Design review of a minibinder against ribonuclease VapC

The binder covered a surface of the actinomycete ribonuclease VapC formed by its N-terminal strand, two nearby helices with their loops, and its C-terminal end. All structures and binding effects described here, however plausible, were computed and not measured.

Target sequence: MTLTYVVDCSLVIDVLSVRDGDEMLRQRLSAPRTLHAPHHLDVEVASTVRGLAAGKKITEHRGEQMLADYARLRITRHPVWPYHPRMWELRHNLGAYDAAYIALAEALGCDLLTGDTKLKNAAGHRATVIVTR

Starting binder, 76 residues: SESDYEKILRIQLVLLKSIKRKMKGYPFAEKQIKKVFKLLKEAKKAPESERERYLDELVREFDKLYEIIDEEVENQ

Computed backbone of the complex, before any changes:
């Protein structure tokens, strides 16, 4: 599959935060592509949306809508434990959460889409990191 | 601060650059990619009154791109 990507929480939140173009952008991430993530993406998204609402960056209603929109994204989830050896190799350059995304992208032979500019500068891995910011 | 319109275009441009690298050697996809790049450049310069029209057109041209990719990859 030529249009396969690993996506992380920062990318997903950027997509979900766009009010007026929201459905069109979600379609682009879902239509004829395969999106992949570690299982913990689900918790990260919920935690981030909760934090935005608690910090009053978004309304509670908007938070509920963002999680409903998230549920409509077609994402293949992966258990993380098989990647512990690779994450351990990467530990000096990447925190564990980021290392899981990188290790998954390496294993699948596909690019990582992220909104996190710090990942652009990380060394010691062989994944192609595409930063949307 | 960045508007929703600017964010949409920025993300679409990044995705298009990724697609371009993957579609080297696929002439029909390459032709449509050039068309979408041109449209993105125009959309970036568009006055506010034309922004919705450009977003609608971008949806259509990306959908055409995905259809071309599916057909061309299948035929290779």
């Amino acid at each position: 599959m030529t249009l396969t990507y690993v996506v992380d929480c920062s990318l997903v939140i950027d997509v979900l935060s766009v009010r007026d173009g929201d459905e069109m952008l979600r379609q682009r991430l879902s239509a004829p592509r395969t999106l992949h993530a570690p299982h913990h993406l689900d918790v990260e998204v919920a935690s981030t949306v909760r934090g935005l609402a608690a910090g009053k960056k978004i309304t509670e209603h908007r938070g509920e809508q963002m999680l409903a929109d998230y549920a409509r994204l077609r994402i293949t989830r992966h258990p993380v434990w098989p990647y512990h050896p690779r994450m351990w190799e990467l530990r000096h350059n990447l925190g564990a959460y980021d290392a899981a995304y990188i290790a998954l992208a390496e294993a699948l032979g596909c690019d990582l889409l992220t909104g996190d500019t710090k990942l652009k500068n990380a060394a010691g891995h062989r994944a192609t990191v595409i930063v949307t910011r | 601060s960045e508007s929703d319109y600017e964010k949409i275009l920025r993300i679409q441009l990044v995705l298009l650059k990724s697609i371009k690298r993957k579609m080297k050697g696929y002439p029909f996809a390459e032709k449509q990619i050039k068309k979408v790049f041109k449209l993105l450049k125009e959309a970036k310069k568009a006055p506010e009154s034309e922004r919705e029209r450009y977003l609608d057109e971008l949806v259509r041209e990306f959908d055409k791109l995905y259809e071309i990719i599916d057909e061309e990859v299948e035929n290779q």

In the starting model, binder helix 1 ran from target Val18 past Leu25 and Thr132 to Leu3 and Tyr5, while helix 3 lay against target Met24, Arg28 and Arg33. Each trial mutated the incumbent, the best design so far, and was compared with it. Residues below belong to the binder unless identified as the target's.

Trial 1. With L15A+K22H+D70I, predicted affinity fell sharply. No reliable binding pose emerged, so the new contacts were unknown. In helix 1, Leu15 had grazed target Tyr5, Leu29 and Leu113, and Lys22 had formed a salt bridge with target Asp111; Asp70 in helix 3 had no stable partner. Alanine offers less hydrophobic surface and histidine is usually uncharged, but neither could be singled out.

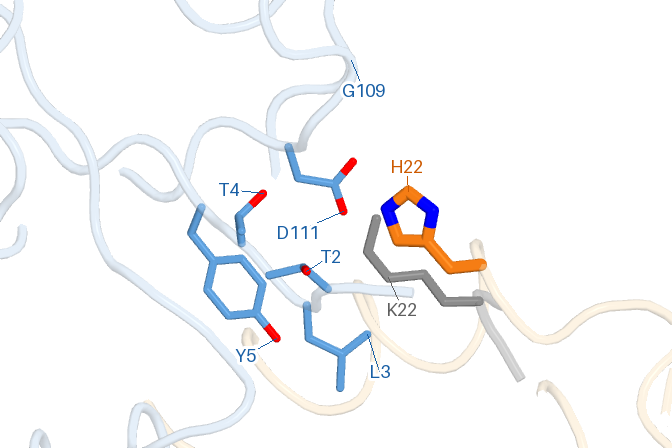
K22H near target Leu3, Tyr5 and Asp111, with the old side chain gray, the new one orange and target residues blue. These views use one predicted model apiece and draw its polar contacts as dashes; the text counts only contacts that most of the models share.

Trial 2. L15I+K22Q+V59D raised predicted affinity substantially, and this design became the incumbent. Ile15 packed against target Arg28 and Leu29, where leucine had made only glancing contacts. Gln22 gave up the bridge to target Asp111 but kept its contact with target Leu3 and hydrogen-bonded to the target's Thr4 backbone. In helix 3, Asp59 replaced valine's contact with target Met24 by a salt bridge to target Arg28. Any of the three could have contributed.

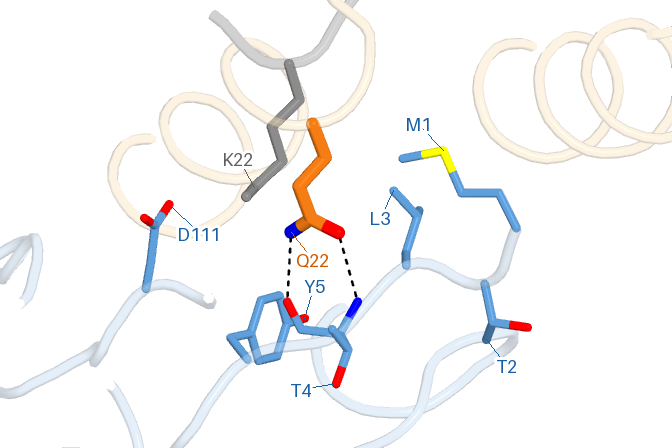
K22Q beside target Leu3, Thr4, Tyr5 and Asp111.

Trial 3. I8Y+R21K+L55E was expected to reduce affinity. In helix 1, Tyr8 retained only target Leu25 of isoleucine's partners. Lys21 still lay against target Asp111 and Thr128, but without arginine's salt bridge and hydrogen bond to them, a plausible cost of losing the broad guanidinium group. Glu55 in helix 3 lost leucine's faint contact with target Arg19.

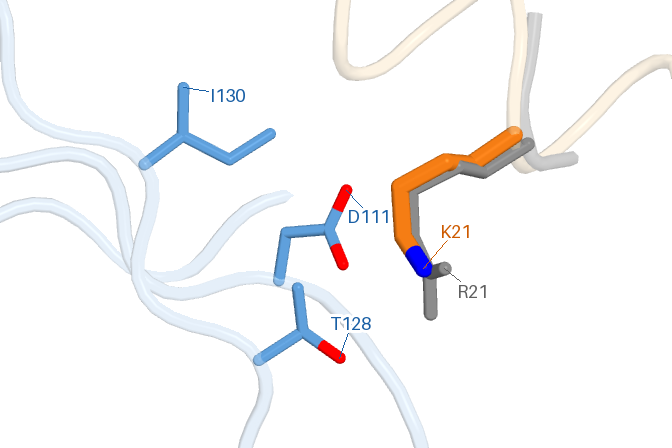
R21K beside target Asp111, Thr128 and Ile130.

Trial 4. K7R left predicted affinity about level, and the incumbent stayed. Lysine in helix 1 had rested on target Val18; arginine also reached target Ser17 and formed a salt bridge with target Asp14. Meanwhile Asp4, Ile8 and Glu52 lost contacts with target Arg19, perhaps cancelling the gain.

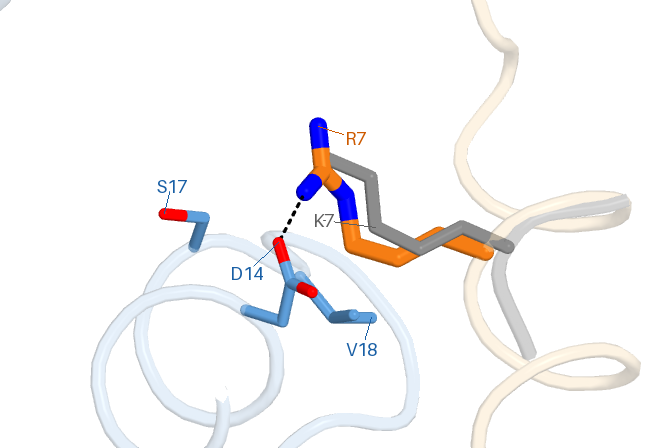
K7R beside target Asp14, Ser17 and Val18.

Trial 5. Predicted affinity fell with K7E+I8L+I19Q, all in helix 1. Glu7 put a negative charge near target Asp14, and Arg10 lost its salt bridge to that residue, suggesting repulsion as one cause. Leu8 kept target Val18 and Leu25 but lost Arg19. Gln19 preserved isoleucine's packing on target Leu3 and added a hydrogen bond to target Tyr5.

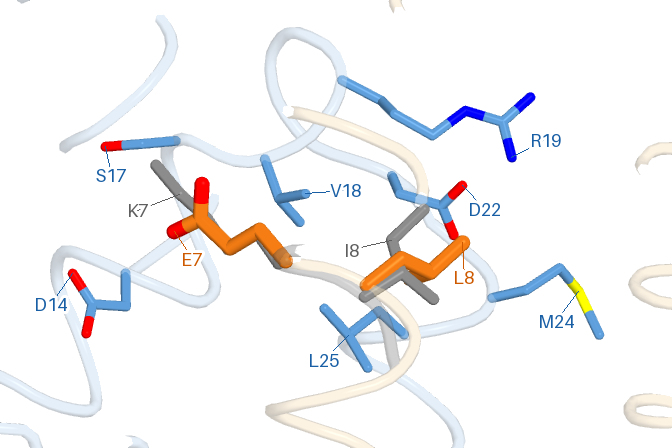
I8L and K7E near target Asp14, Val18, Arg19 and Leu25.

Trial 6. V14F+Q22D+Y26M was expected to reduce affinity greatly. Val14 in helix 1 had nestled against target Leu113, Ile130 and Thr132; phenylalanine traded Leu113 for target Val131, possibly because the ring was too large for the same space. Asp22, shorter than glutamine and lacking its donor group, lost the hydrogen bond to target Thr4. In the loop, Met26 only brushed target Met1, against which tyrosine had packed.

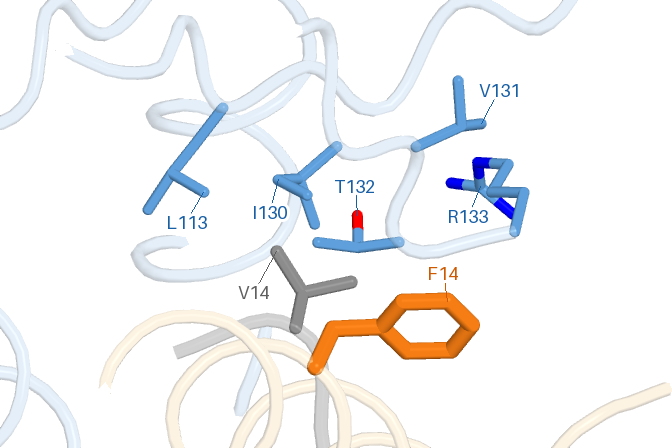
V14F among target Leu113, Ile130, Val131 and Thr132.

Trial 7. I8Y alone made no appreciable difference to predicted affinity and was not kept. Tyrosine maintained isoleucine's contacts with target Val18, Arg19 and Leu25 and hydrogen-bonded to target Arg28, while Ile15 lost its contact with Arg28. This tolerance suggested that the decline in trial 3 came from R21K, L55E or the combination.

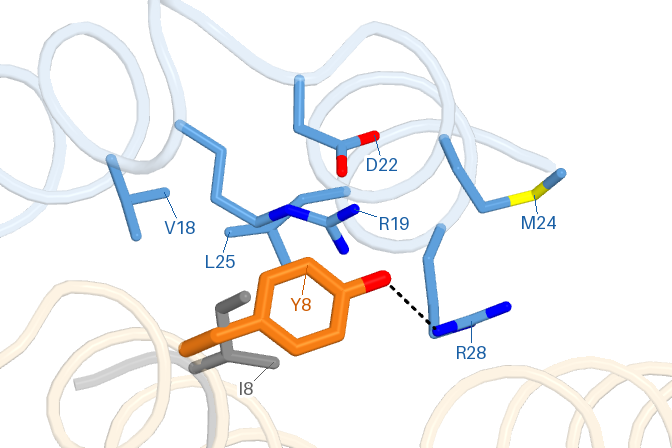
I8Y near target Val18, Arg19, Leu25 and Arg28.

Trial 8. Under S18G+E52D+V73L, predicted affinity fell steeply. Ser18 in helix 1 had packed against target Tyr5 and hydrogen-bonded to target Asp111; glycine lost that bond and most of the contact. In helix 3, the shorter Asp52 no longer bridged to target Arg19, and Leu73 met target Met1 as valine had. The Glu52 bridge had also vanished in trials 4 and 7 without evident cost, making S18G the likelier cause.

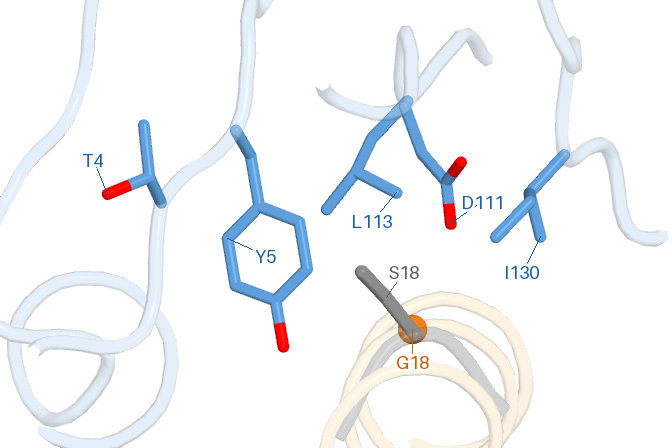
S18G near target Tyr5, Asp111 and Ile130.

Trial 9. D4M+I11F+Y66T brought a large fall in predicted affinity. The complex could not be modelled with confidence. In helix 1, Asp4 had hydrogen-bonded to the target's Arg19 backbone, which methionine's side chain cannot do, and Ile11 had fitted against target Asp14, Val15 and Leu25, where a ring might crowd. Tyr66 in helix 3 had spanned target Arg28, Pro32 and Arg33, a long reach for threonine.

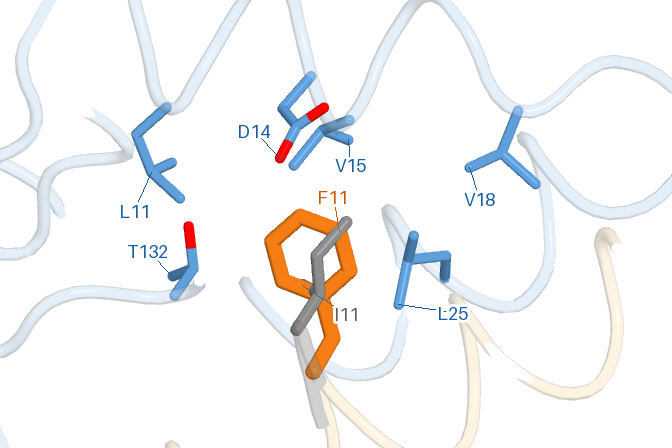
I11F among target Leu11, Asp14, Val15 and Leu25.

Trial 10. K17G was expected to reduce affinity. Lys17 in helix 1 had packed against target Ile130, which glycine scarcely reached. Losing the side chain's nonpolar stem probably mattered, and glycine may also have loosened the helix.

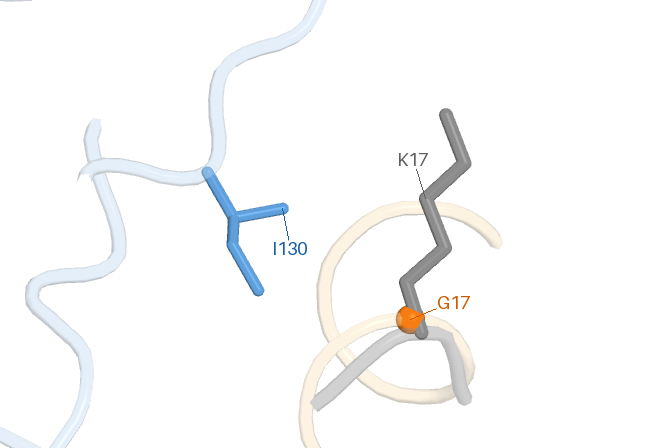
K17G beside target Ile130.

Trial 11. Predicted affinity held steady with I8V, and Ile8 remained. The smaller valine still covered target Val18 and Leu25 but lost target Arg19, as did Asp4 and Glu52. These side-chain contacts with Arg19 therefore appeared dispensable.

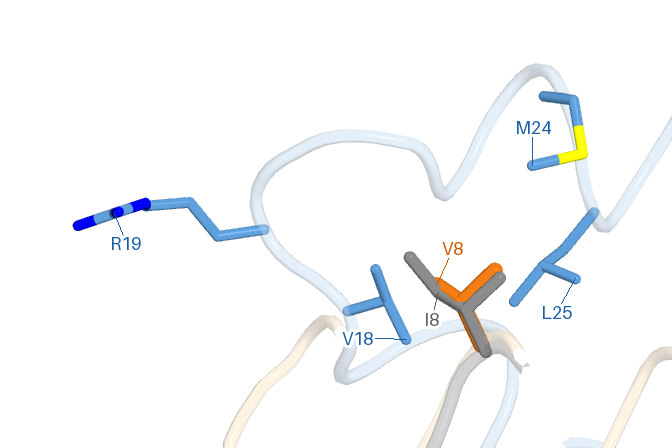
I8V near target Val18, Arg19 and Leu25.

Trial 12. E2W+S18W+F62W lowered predicted affinity severely. No dependable pose was obtained. Glu2, in the N-terminal loop, had formed a salt bridge with target Arg133, and Phe62 in helix 3 had rested on target Arg28. Tryptophan might not have fitted where the small Ser18 met target Tyr5 and Asp111, though the three effects could not be separated.

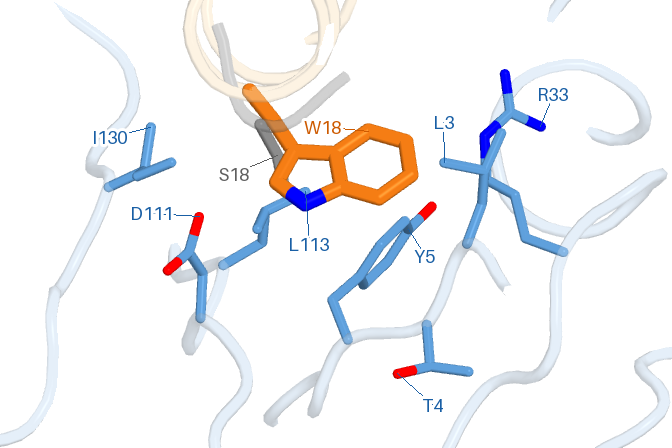
S18W near target Leu3, Tyr5, Asp111 and Leu113.

Trial 13. Q12L was expected to enhance affinity and was carried forward. Gln12 in helix 1 had only skimmed target Met24 and Leu25, whereas leucine packed against both and against target Arg28. Covering this largely hydrophobic patch with a nonpolar side chain was the likely benefit. Asp4 also gained a hydrogen bond to the target's Asp20 backbone.

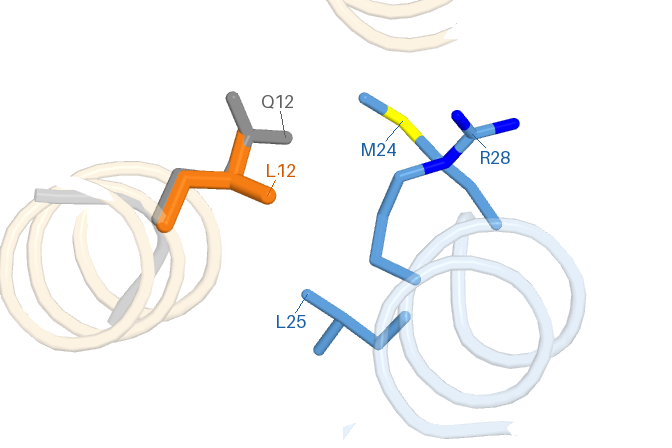
Q12L beside target Met24, Leu25 and Arg28.

Trial 14. Predicted affinity rose with V14G+K17E+F28K, and all three mutations were kept. Gly14 had much less contact than valine with target Leu113, Ile130 and Thr132, while Glu17 packed on target Ile130 as lysine had. Position 28, in helix 2, had no stable target contact before or after. Ile11 newly reached target Leu11, and Arg10 gained packing on target Thr132 and moved its hydrogen bond to that residue's backbone. Helix 1 may have settled closer, but the mutated residues' own contacts did not explain the gain.

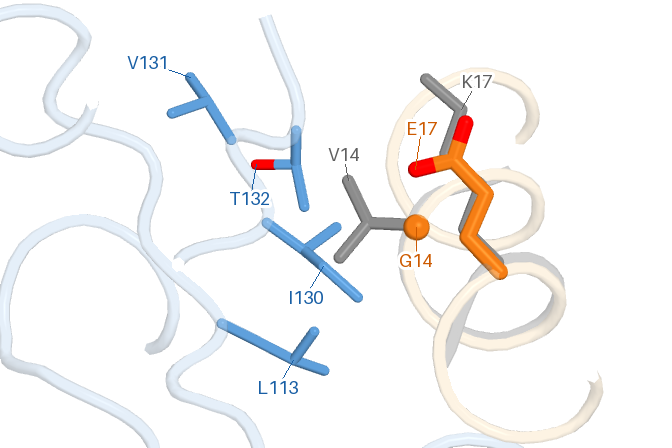
V14G and K17E near target Leu113, Ile130 and Thr132.

Trial 15. D4Y+M23V+D59R was expected to reduce affinity drastically. Its binding pose was uncertain. Tyrosine removed the carboxylate with which Asp4 had bonded to the target's Arg19 and Asp20 backbone, and Arg59 put a positive charge where aspartate had paired with target Arg28. Either seemed costlier than replacing Met23 in helix 1, which had only grazed target Met1 and Leu3.

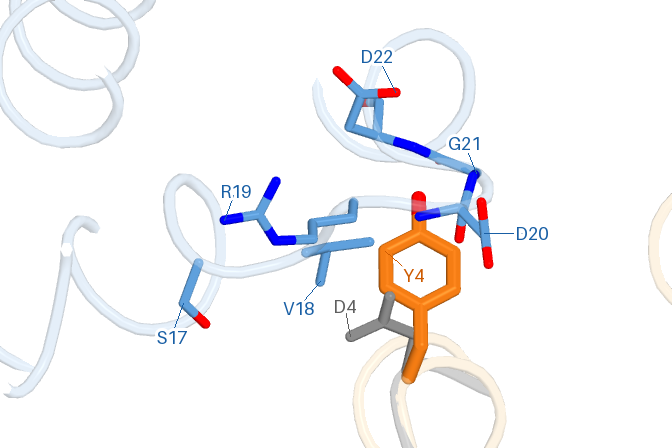
D4Y, laid onto the earlier design's pose, near target Val18, Arg19 and Asp20.

Trial 16. With D4E+I8K+R10N, predicted affinity fell. The longer Glu4 lost aspartate's backbone hydrogen bonds. Asn10 lost arginine's salt bridge to target Asp14 and its hydrogen bond to target Thr132. Lys8 kept isoleucine's contact with target Val18 and added bridges to target Asp20 and Asp22, which apparently did not make up for those losses.

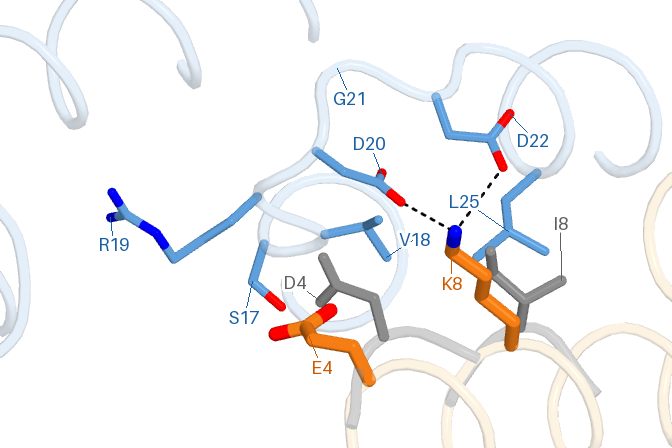
I8K and D4E near target Val18, Arg19, Asp20 and Asp22.

Trial 17. Y66M left predicted affinity essentially unchanged and was not adopted. Tyr66 had packed against target Leu3, Ala31 and Pro32 and hydrogen-bonded to the target's Arg28 backbone; methionine only brushed Arg28 and Ala31. Ile69 picked up contact with target Leu3, perhaps compensating.

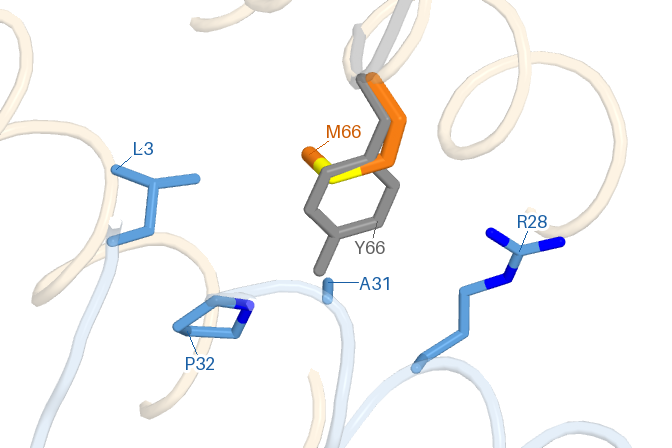
Y66M near target Leu3, Arg28, Ala31 and Pro32.

Trial 18. After Y26L, predicted affinity was much the same, and the incumbent stood. Leucine lost tyrosine's contact with target Met1, suggesting that this loop position contributed little.

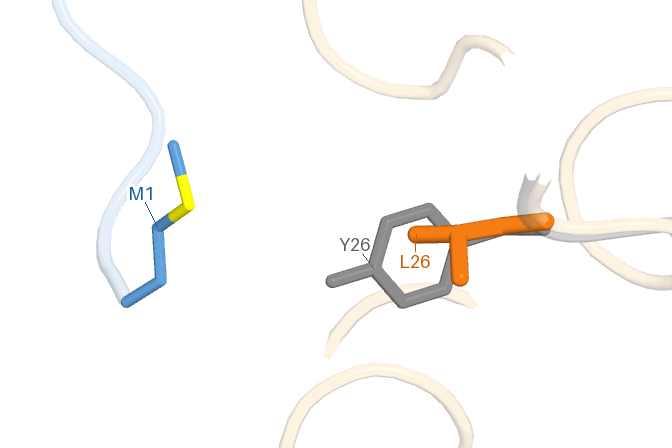
Y26L beside target Met1.

The best design was that of trial 14, carrying Q12L+V14G+L15I+K17E+K22Q+F28K+V59D. Its interface was modelled with confidence, and its predicted affinity was far above that of the starting binder.

Final sequence: SESDYEKILRILLGILESIKRQMKGYPKAEKQIKKVFKLLKEAKKAPESERERYLDELDREFDKLYEIIDEEVENQ

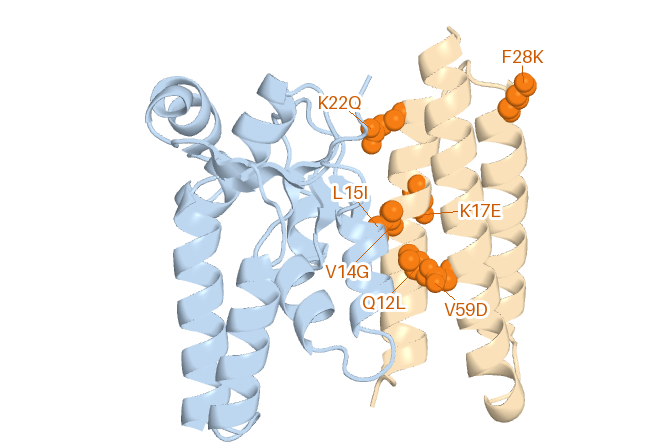
The final complex, with the target pale blue, the binder pale orange and side chains that differ from the start as orange spheres.

The predictions favored an aliphatic center on helix 1, with Ile11, Leu12 and Ile15 covering target Val15, Met24, Leu25 and Leu29. They also favored a side chain at position 17, of either charge, long enough to reach target Ile130. Positions 12 and 17 had the clearest evidence, since each was mutated alone.

Around that center, the preferred designs had well-matched polar groups, although these were tested only in combinations. Asp4 bonded to the target's Arg19 and Asp20 backbone, Arg10 to target Asp14 and Thr132, Ser18 and Arg21 to target Asp111, and Gln22 to the target's Thr4 backbone. On helix 3, Asp59 and Asp63 paired with target Arg28. Positions 8, 26 and 66 tolerated the single substitutions tried, as did position 7 with its positive charge retained.

The predictions argued against glycine at position 17 and, less directly, against glycine at 18, large rings at 11, 14 or 18, replacement of Asp4, and like charges facing target Asp14 or Arg28.